Mutations in a minibinder against a putative bacterial transcriptional regulator

The target was a putative transcriptional regulator from bacteria.

Target sequence: MRSKEFRSKCPIASGLDILGDKWTLVVIRDLFRGMEKFGDFAASPEKIKTNILTDRLKWLEENKIIQRKPYQIKPTRYQYVLTEKGRDLRPILWAIALWGETHIEGTFKVTDKMLGISAGVRE

Starting minibinder sequence: DIMDELDEIYDRAKNPKGRDIIGDMLSLAFDVLLDIELNAGDEELEEPSREDLKDAIEKFGKSIAKIKDPEIRNRLIEVRKELIALL

A model of the two together, with the target as the first chain:
Amino acid sequence: MRSKEFRSKCPIASGLDILGDKWTLVVIRDLFRGMEKFGDFAASPEKIKTNILTDRLKWLEENKIIQRKPYQIKPTRYQYVLTEKGRDLRPILWAIALWGETHIEGTFKVTDKMLGISAGVRE
Amino acid sequence: DIMDELDEIYDRAKNPKGRDIIGDMLSLAFDVLLDIELNAGDEELEEPSREDLKDAIEKFGKSIAKIKDPEIRNRLIEVRKELIALL
Repeated sequence: MRSKEFRSKCPIASGLDILGDKWTLVVIRDLFRGMEKFGDFAASPEKIKTNILTDRLKWLEENKIIQRKPYQIKPTRYQYVLTEKGRDLRPILWAIALWGETHIEGTFKVTDKMLGISAGVRE
Repeated sequence: DIMDELDEIYDRAKNPKGRDIIGDMLSLAFDVLLDIELNAGDEELEEPSREDLKDAIEKFGKSIAKIKDPEIRNRLIEVRKELIALL
């Protein structure tokens, strides 16, 4: 898991150091859709492998994009939820989705439900 | 490892109810194993994490009992033994 060493002070490059792999924004998409548990993310249609998903959830928590909340004891079980910092990623996801819908044939049209129960309205 | 084995079992399970059970077992294992990793020093398992692991192993047993496919059950029993080995 990478530490917070950034390639440059450019905010685009630094943002990509956090977000710029095939999986991070897919997990964030699922969080916006109301998925909260490891098994939910593991079941996603992109079929993220468990070792990658483990690294991404740890990475997201380390970067304070998500937090885990206990909802049960004995054993302690967690739901994984977006922080305020994480929720600020919604416009980025929306921009990627609209670009993909526009320029990549065979993709479906994006709806507000895809960006989530807790996300609010499109920006 | 344990998470990889559970994920493979999940992919093989075709029955929707069985998949739901295994998905929940994936989530439980992840929570417990992550807590162990984050709370472990360079020493043995700390008591709160050990108690959660014991409780997870018990819940695994109850979940396995609900799985009707015998090959899936047997593989899940082996995963449970791997969890027990961490105590």

All structures and binding outcomes described here are computed predictions, and none comes from an experiment.

Step 1. Binder aspartate 24 was mutated to isoleucine. The aspartate had held the target's Arg77 through a salt bridge and a backbone hydrogen bond. Predicted affinity fell sharply. The variant could not be placed reliably on the target, plausibly because a hydrocarbon side chain offered the arginine no countercharge.

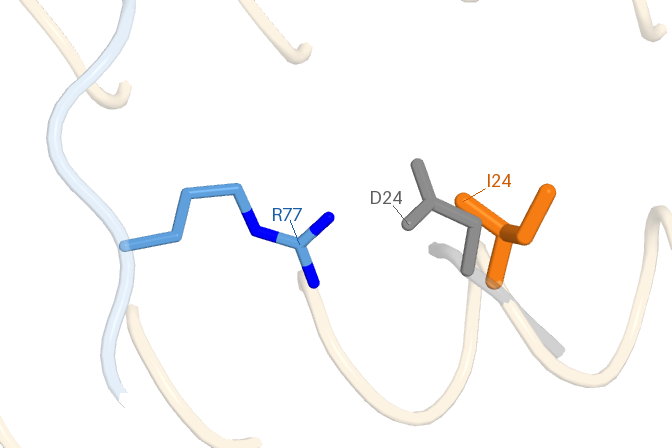
Aspartate 24 to isoleucine beside target Arg77, with the old side chain gray, the new one orange and target residues blue. The close-ups each come from a single predicted structure, whose polar contacts are dashed; the text follows the consensus of the predictions, so the two can differ.

Step 2. The same Arg77 partner, aspartate 24, was changed to glutamate. Predicted affinity was lower. Glu24 only grazed the arginine despite keeping the charge, which suggested that the extra methylene put the carboxylate out of register.

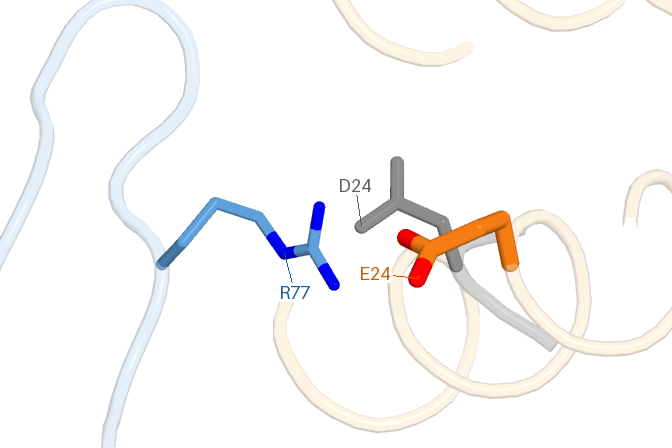
Aspartate 24 to glutamate, with target Arg77.

Step 3. Binder phenylalanine 30, which lay against target Phe38, Thr54, Leu57 and Tyr80, became methionine. The variant was predicted to bind more weakly. Met30 kept the other contacts but lost Tyr80, so a flexible chain probably filled this site less well than a flat ring.

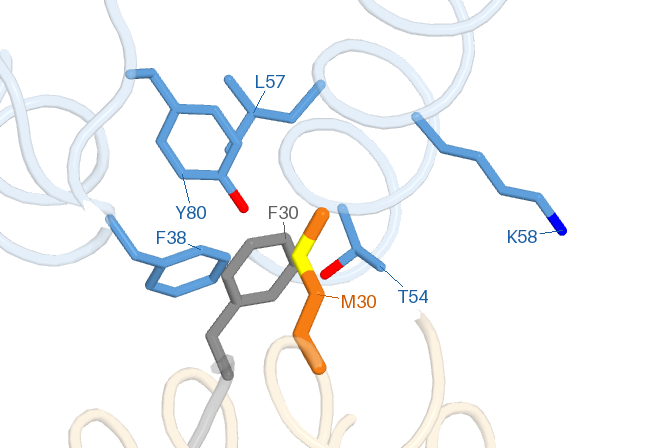
Phenylalanine 30 to methionine, with target Phe38, Thr54, Leu57, Lys58 and Tyr80.

Step 4. Alanine 56, in the binder's third helix and scarcely in contact with target Pro75, became glycine. Predicted affinity was essentially unchanged, and the starting design remained the current lead. Gly56 was equally peripheral, so the methyl group had apparently contributed little.

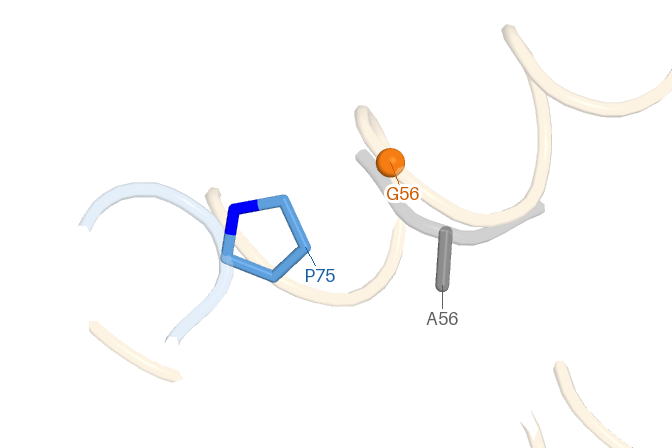
Alanine 56 to glycine near target Pro75, with the old binder overlaid on the new pose.

Step 5. Binder aspartate 31 was mutated to asparagine. It had rested against target Arg77 and Tyr78, hydrogen bonding to the Tyr78 backbone and to Tyr80. The predicted effect was strongly negative. No trustworthy binding pose emerged, and since the two side chains are similar in size, the lost charge beside Arg77 was the likely cause.

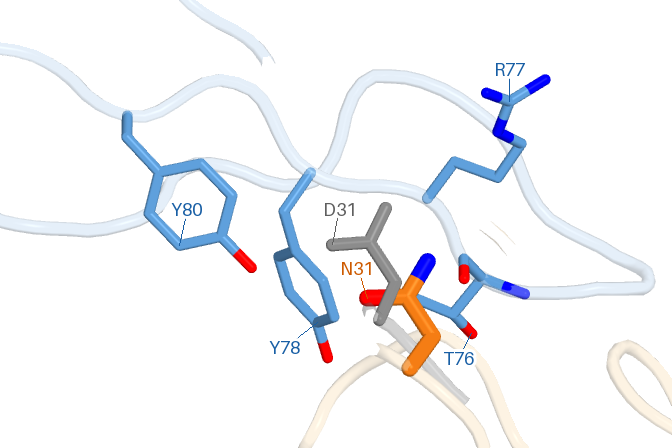
Aspartate 31 to asparagine, overlaid on the earlier design's pose, with target Thr76, Arg77, Tyr78 and Tyr80.

Step 6. In the binder's first helix, methionine 3, which leaned on target Phe38, became arginine. Predicted affinity decreased steeply. Arg3 left the ring and merely brushed target Thr50 and Thr54, while binder Asp4 lost its hydrogen bond to Thr50. A charged group was presumably a poor substitute at this hydrophobic contact.

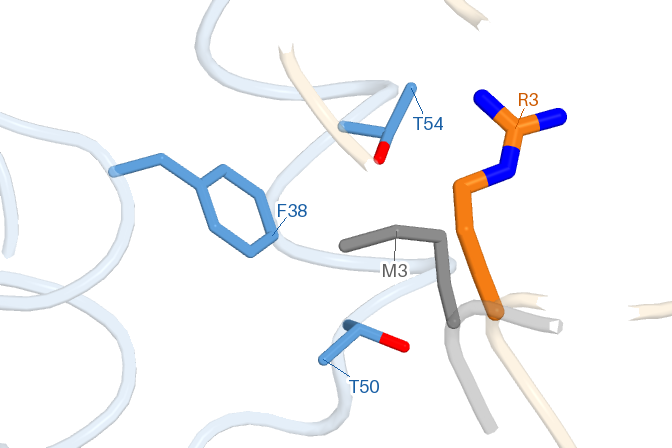
Methionine 3 to arginine, with target Phe38, Thr50 and Thr54.

Step 7. Binder aspartate 7, which sat against target Thr50, was changed to asparagine. The mutation was predicted to destabilize the complex. Asn7 hydrogen bonded to Thr50 and touched Asn51, but binder Met3, Asp4 and Tyr10 lost contacts with the target. The local gain may have come at the expense of the rest of the helix.

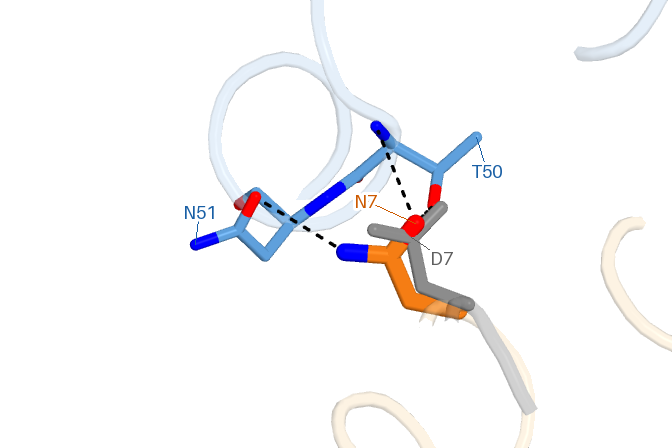
Aspartate 7 to asparagine, with target Thr50 and Asn51 and the old binder overlaid on the new pose.

Step 8. Serine 27, in the binder's second helix, was mutated to aspartate. Its hydroxyl had hydrogen bonded to the backbone of target Gly39. Predicted affinity increased, and the variant became the current lead. Asp27 kept that bond and also reached target Lys37. A carboxylate accepts backbone hydrogen bonds well and probably suited the nearby positive charge, although no salt bridge appeared.

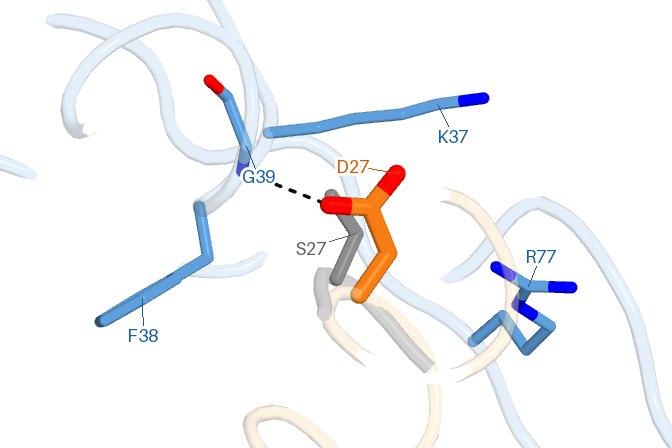
Serine 27 to aspartate, with target Lys37, Phe38, Gly39 and Arg77.

Step 9. With Asp27 in place, binder aspartate 55, which contacted target Lys74 and Pro75, became tyrosine. Predicted affinity was much lower. Tyr55 touched only Pro75, and binder Asp24 came away from Arg77. A bulky, neutral ring seemed to fit poorly beside this lysine-bearing loop.

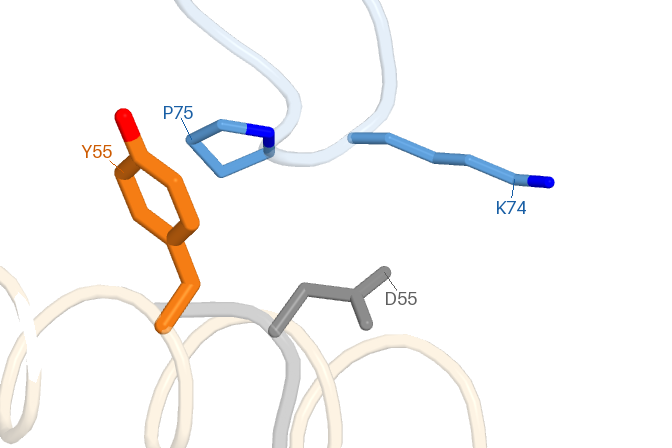
Aspartate 55 to tyrosine, with target Lys74 and Pro75.

Step 10. Binder aspartate 31, still engaging target Arg77, Tyr78 and Tyr80, was changed to glycine. The variant was predicted to bind far more weakly. Gly31 made only faint contact with target Thr76 and Tyr78. The loss of the carboxylate and its hydrogen bonds probably explained this, perhaps compounded by glycine loosening the helix.

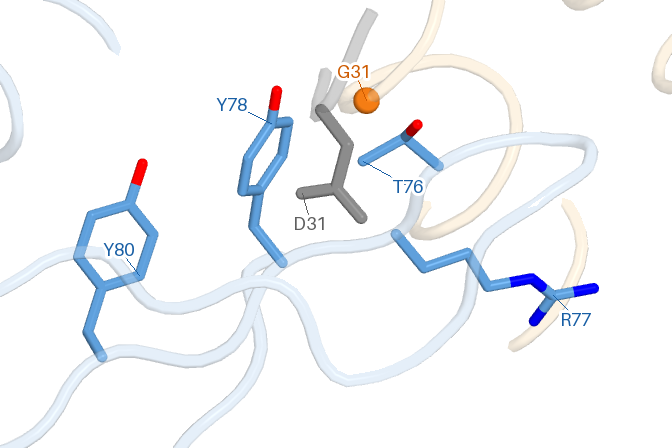
Aspartate 31 to glycine, with target Thr76, Arg77, Tyr78 and Tyr80.

Step 11. Binder glycine 23, which had no consistent contact with the target, became lysine. The mutation was predicted to stabilize the complex and joined Asp27 in the current lead. Lys23 lay along target Gly39 and Asp40 and formed a salt bridge with the latter. The benefit likely came from reaching a previously unused negative charge, and lysine also suits a helix better than glycine does.

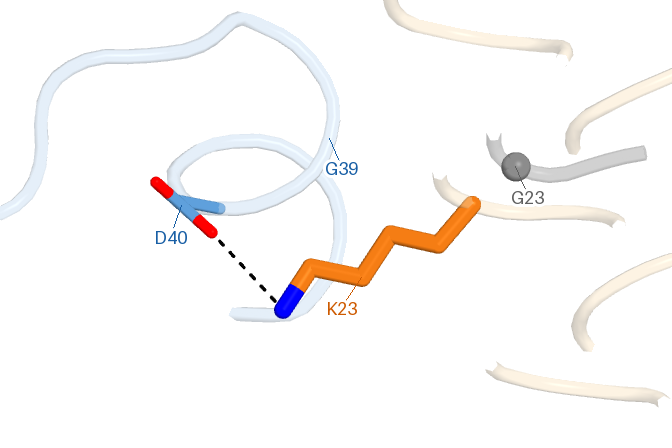
Glycine 23 to lysine, with target Gly39 and Asp40.

Step 12. Binder aspartate 52 was mutated to glutamate. It had touched target Pro75 and hydrogen bonded to both the backbone and side chain of Thr76. Predicted affinity decreased. Glu52 lay against Lys74 and Pro75 without the Thr76 bonds, and binder Asp24 lost its hold on Arg77. The longer side chain apparently overshot its partner.

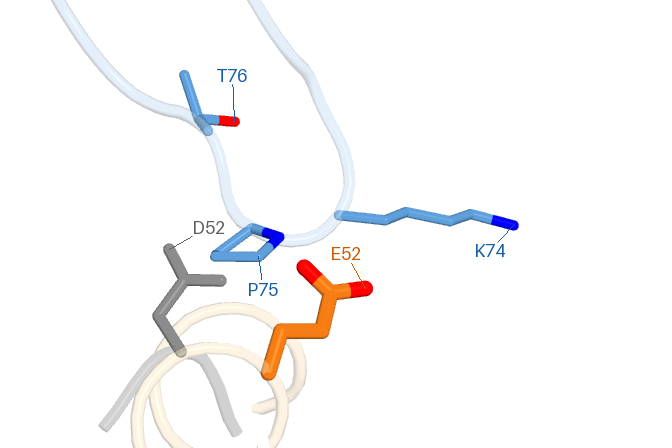
Aspartate 52 to glutamate, with target Lys74, Pro75 and Thr76 and the old binder overlaid on the new pose.

Step 13. Aspartate 31 to asparagine was tried again, now alongside Lys23 and Asp27, with the aspartate still contacting target Arg77, Tyr78 and Tyr80. The predicted effect was negative. This time a pose was obtained, in which Asn31 kept the Arg77 contact and the Tyr78 backbone bond but lost Tyr80 and its packing against Tyr78. Binder Asp35 also lost its salt bridge to target Arg68. The neutral amide again seemed an incomplete replacement for the acid.

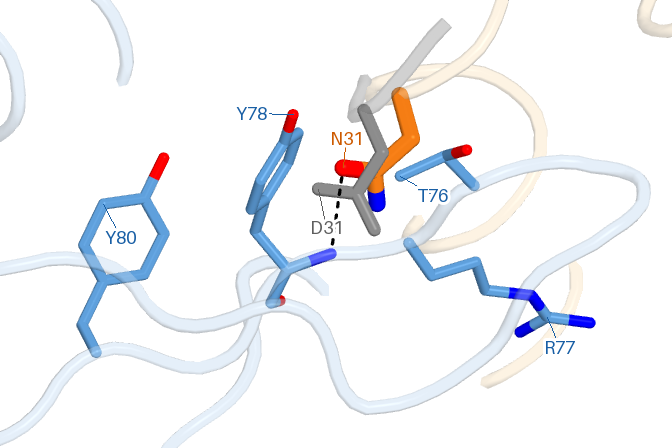
Aspartate 31 to asparagine, with target Thr76, Arg77, Tyr78 and Tyr80.

Step 14. Binder leucine 26, which nestled against target Phe38, became tyrosine. Predicted affinity dropped substantially. Tyr26 kept Phe38 and added target Gly39 and Ala42, while binder Met3 and Tyr10 lost their contacts with target Thr50 and Ala43, respectively. The larger ring may have crowded the first helix, though the contacts alone did not explain so large a loss.

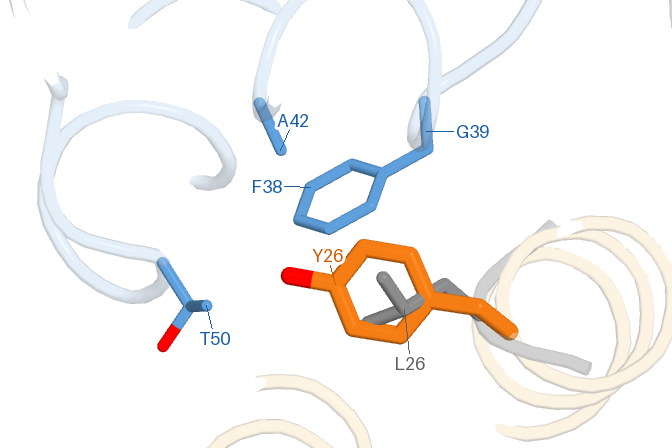
Leucine 26 to tyrosine, with target Phe38, Gly39, Ala42 and Thr50.

Step 15. Binder aspartate 55, next to target Lys74 and Pro75, was changed to glutamate. The predicted effect was about neutral, and the current lead kept its aspartate. Glu55 made the same contacts, suggesting that this position tolerated an acid of either length.

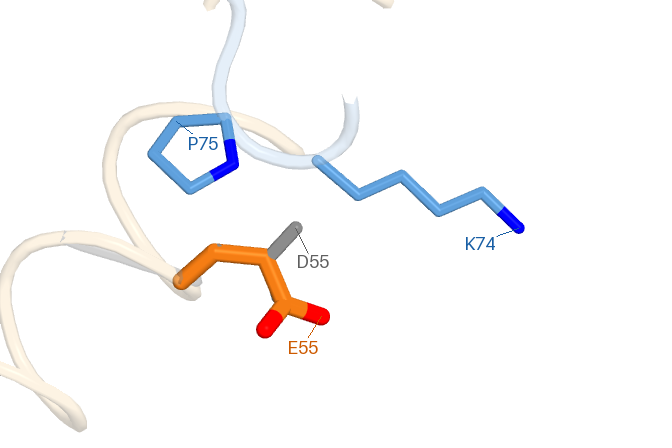
Aspartate 55 to glutamate, with target Lys74 and Pro75.

Step 16. Binder aspartate 24, still paired with target Arg77, became glutamine. The variant was predicted to bind much more weakly. Gln24 hardly reached the arginine, and binder Asp31 lost its bond to the target's Tyr78 backbone. Taken with the isoleucine and glutamate variants, this suggested that both charge and short reach mattered here.

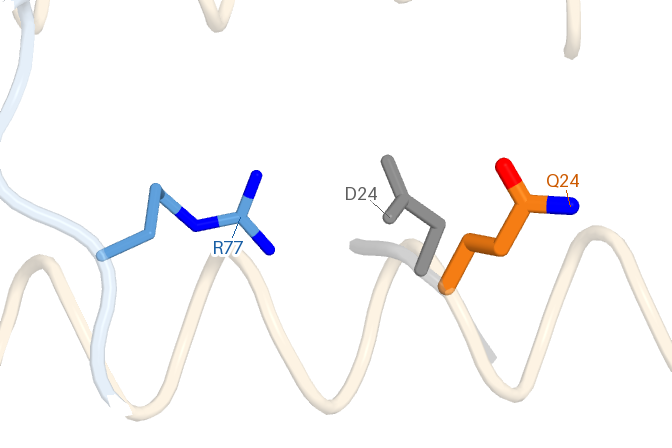
Aspartate 24 to glutamine, with target Arg77.

Step 17. Binder aspartate 31 was mutated to tyrosine, replacing the carboxylate that met target Arg77, Tyr78 and Tyr80. Predicted affinity was far lower. The complex could not be modelled with any certainty, so the reason was conjectural, but a large neutral ring probably could not serve in this close polar site.

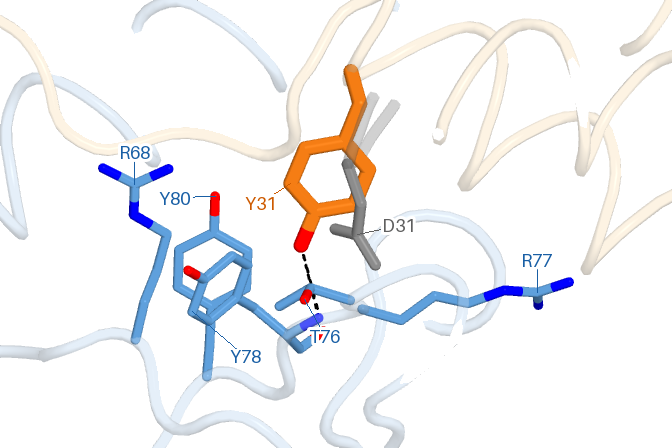
Aspartate 31 to tyrosine, with target Arg68, Thr76, Arg77, Tyr78 and Tyr80.

Step 18. Binder phenylalanine 30, still set among target Phe38, Thr54, Leu57 and Tyr80, became histidine. Predicted affinity was higher, and the variant became the current lead. His30 gave up Leu57, kept the other contacts and hydrogen bonded to Tyr80, while binder Asp31 lost its own bond to that tyrosine. Binder Asp11 also gained a salt bridge to target Lys47. Unlike methionine, histidine preserved a flat ring, and its polar nitrogens probably suited the tyrosine hydroxyl.

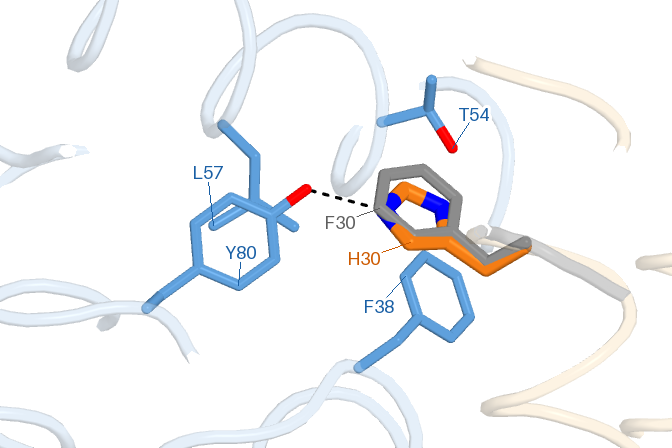
Phenylalanine 30 to histidine, with target Phe38, Thr54, Leu57 and Tyr80.

The best design overall carried glycine 23 to lysine, serine 27 to aspartate and phenylalanine 30 to histidine, all in the second helix. It had a confidently modelled interface and was predicted to bind much more tightly than the starting design.

Final minibinder sequence: DIMDELDEIYDRAKNPKGRDIIKDMLDLAHDVLLDIELNAGDEELEEPSREDLKDAIEKFGKSIAKIKDPEIRNRLIEVRKELIALL

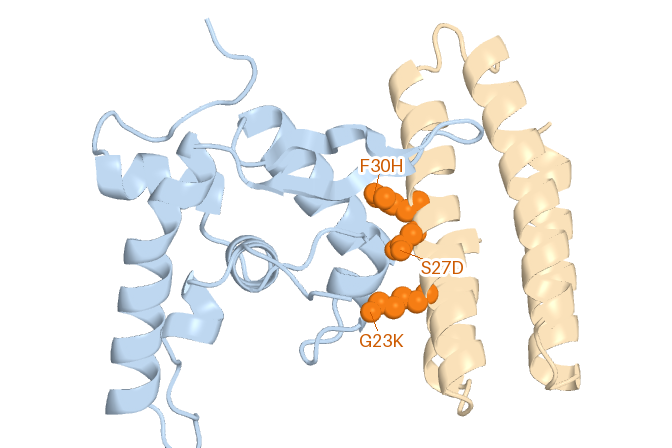
The whole final complex, with the target pale blue, the binder pale orange and the side chains that differ from the start as orange spheres.

For this target, the predictions favored a binder whose second helix presented short acids to a largely basic surface. Binder Asp24 paired with target Arg77, and Asp31 met Arg77 and Tyr78, with every replacement tried at either position lowering predicted affinity. They also favored binder Asp27 at target Lys37 and Gly39, a lysine at binder position 23 facing target Asp40, and a polar ring at position 30 that could hydrogen bond to target Tyr80. Salt bridges from binder Asp35 and Glu37 to target Arg68 and Lys58 completed this face, though neither position was varied.

Around target Phe38, the predictions preferred the moderately sized hydrophobic side chains of binder Met3 and Leu26. On the flanks they favored binder Asp7 at target Thr50, Asp52 at target Thr76, and either acid at binder position 55 beside target Lys74. They argued against neutralizing the interface aspartates, lengthening those at 24 and 52, putting arginine at 3 or methionine at 30, and introducing tyrosine at 26, 31 or 55, even where a substitution added contacts of its own.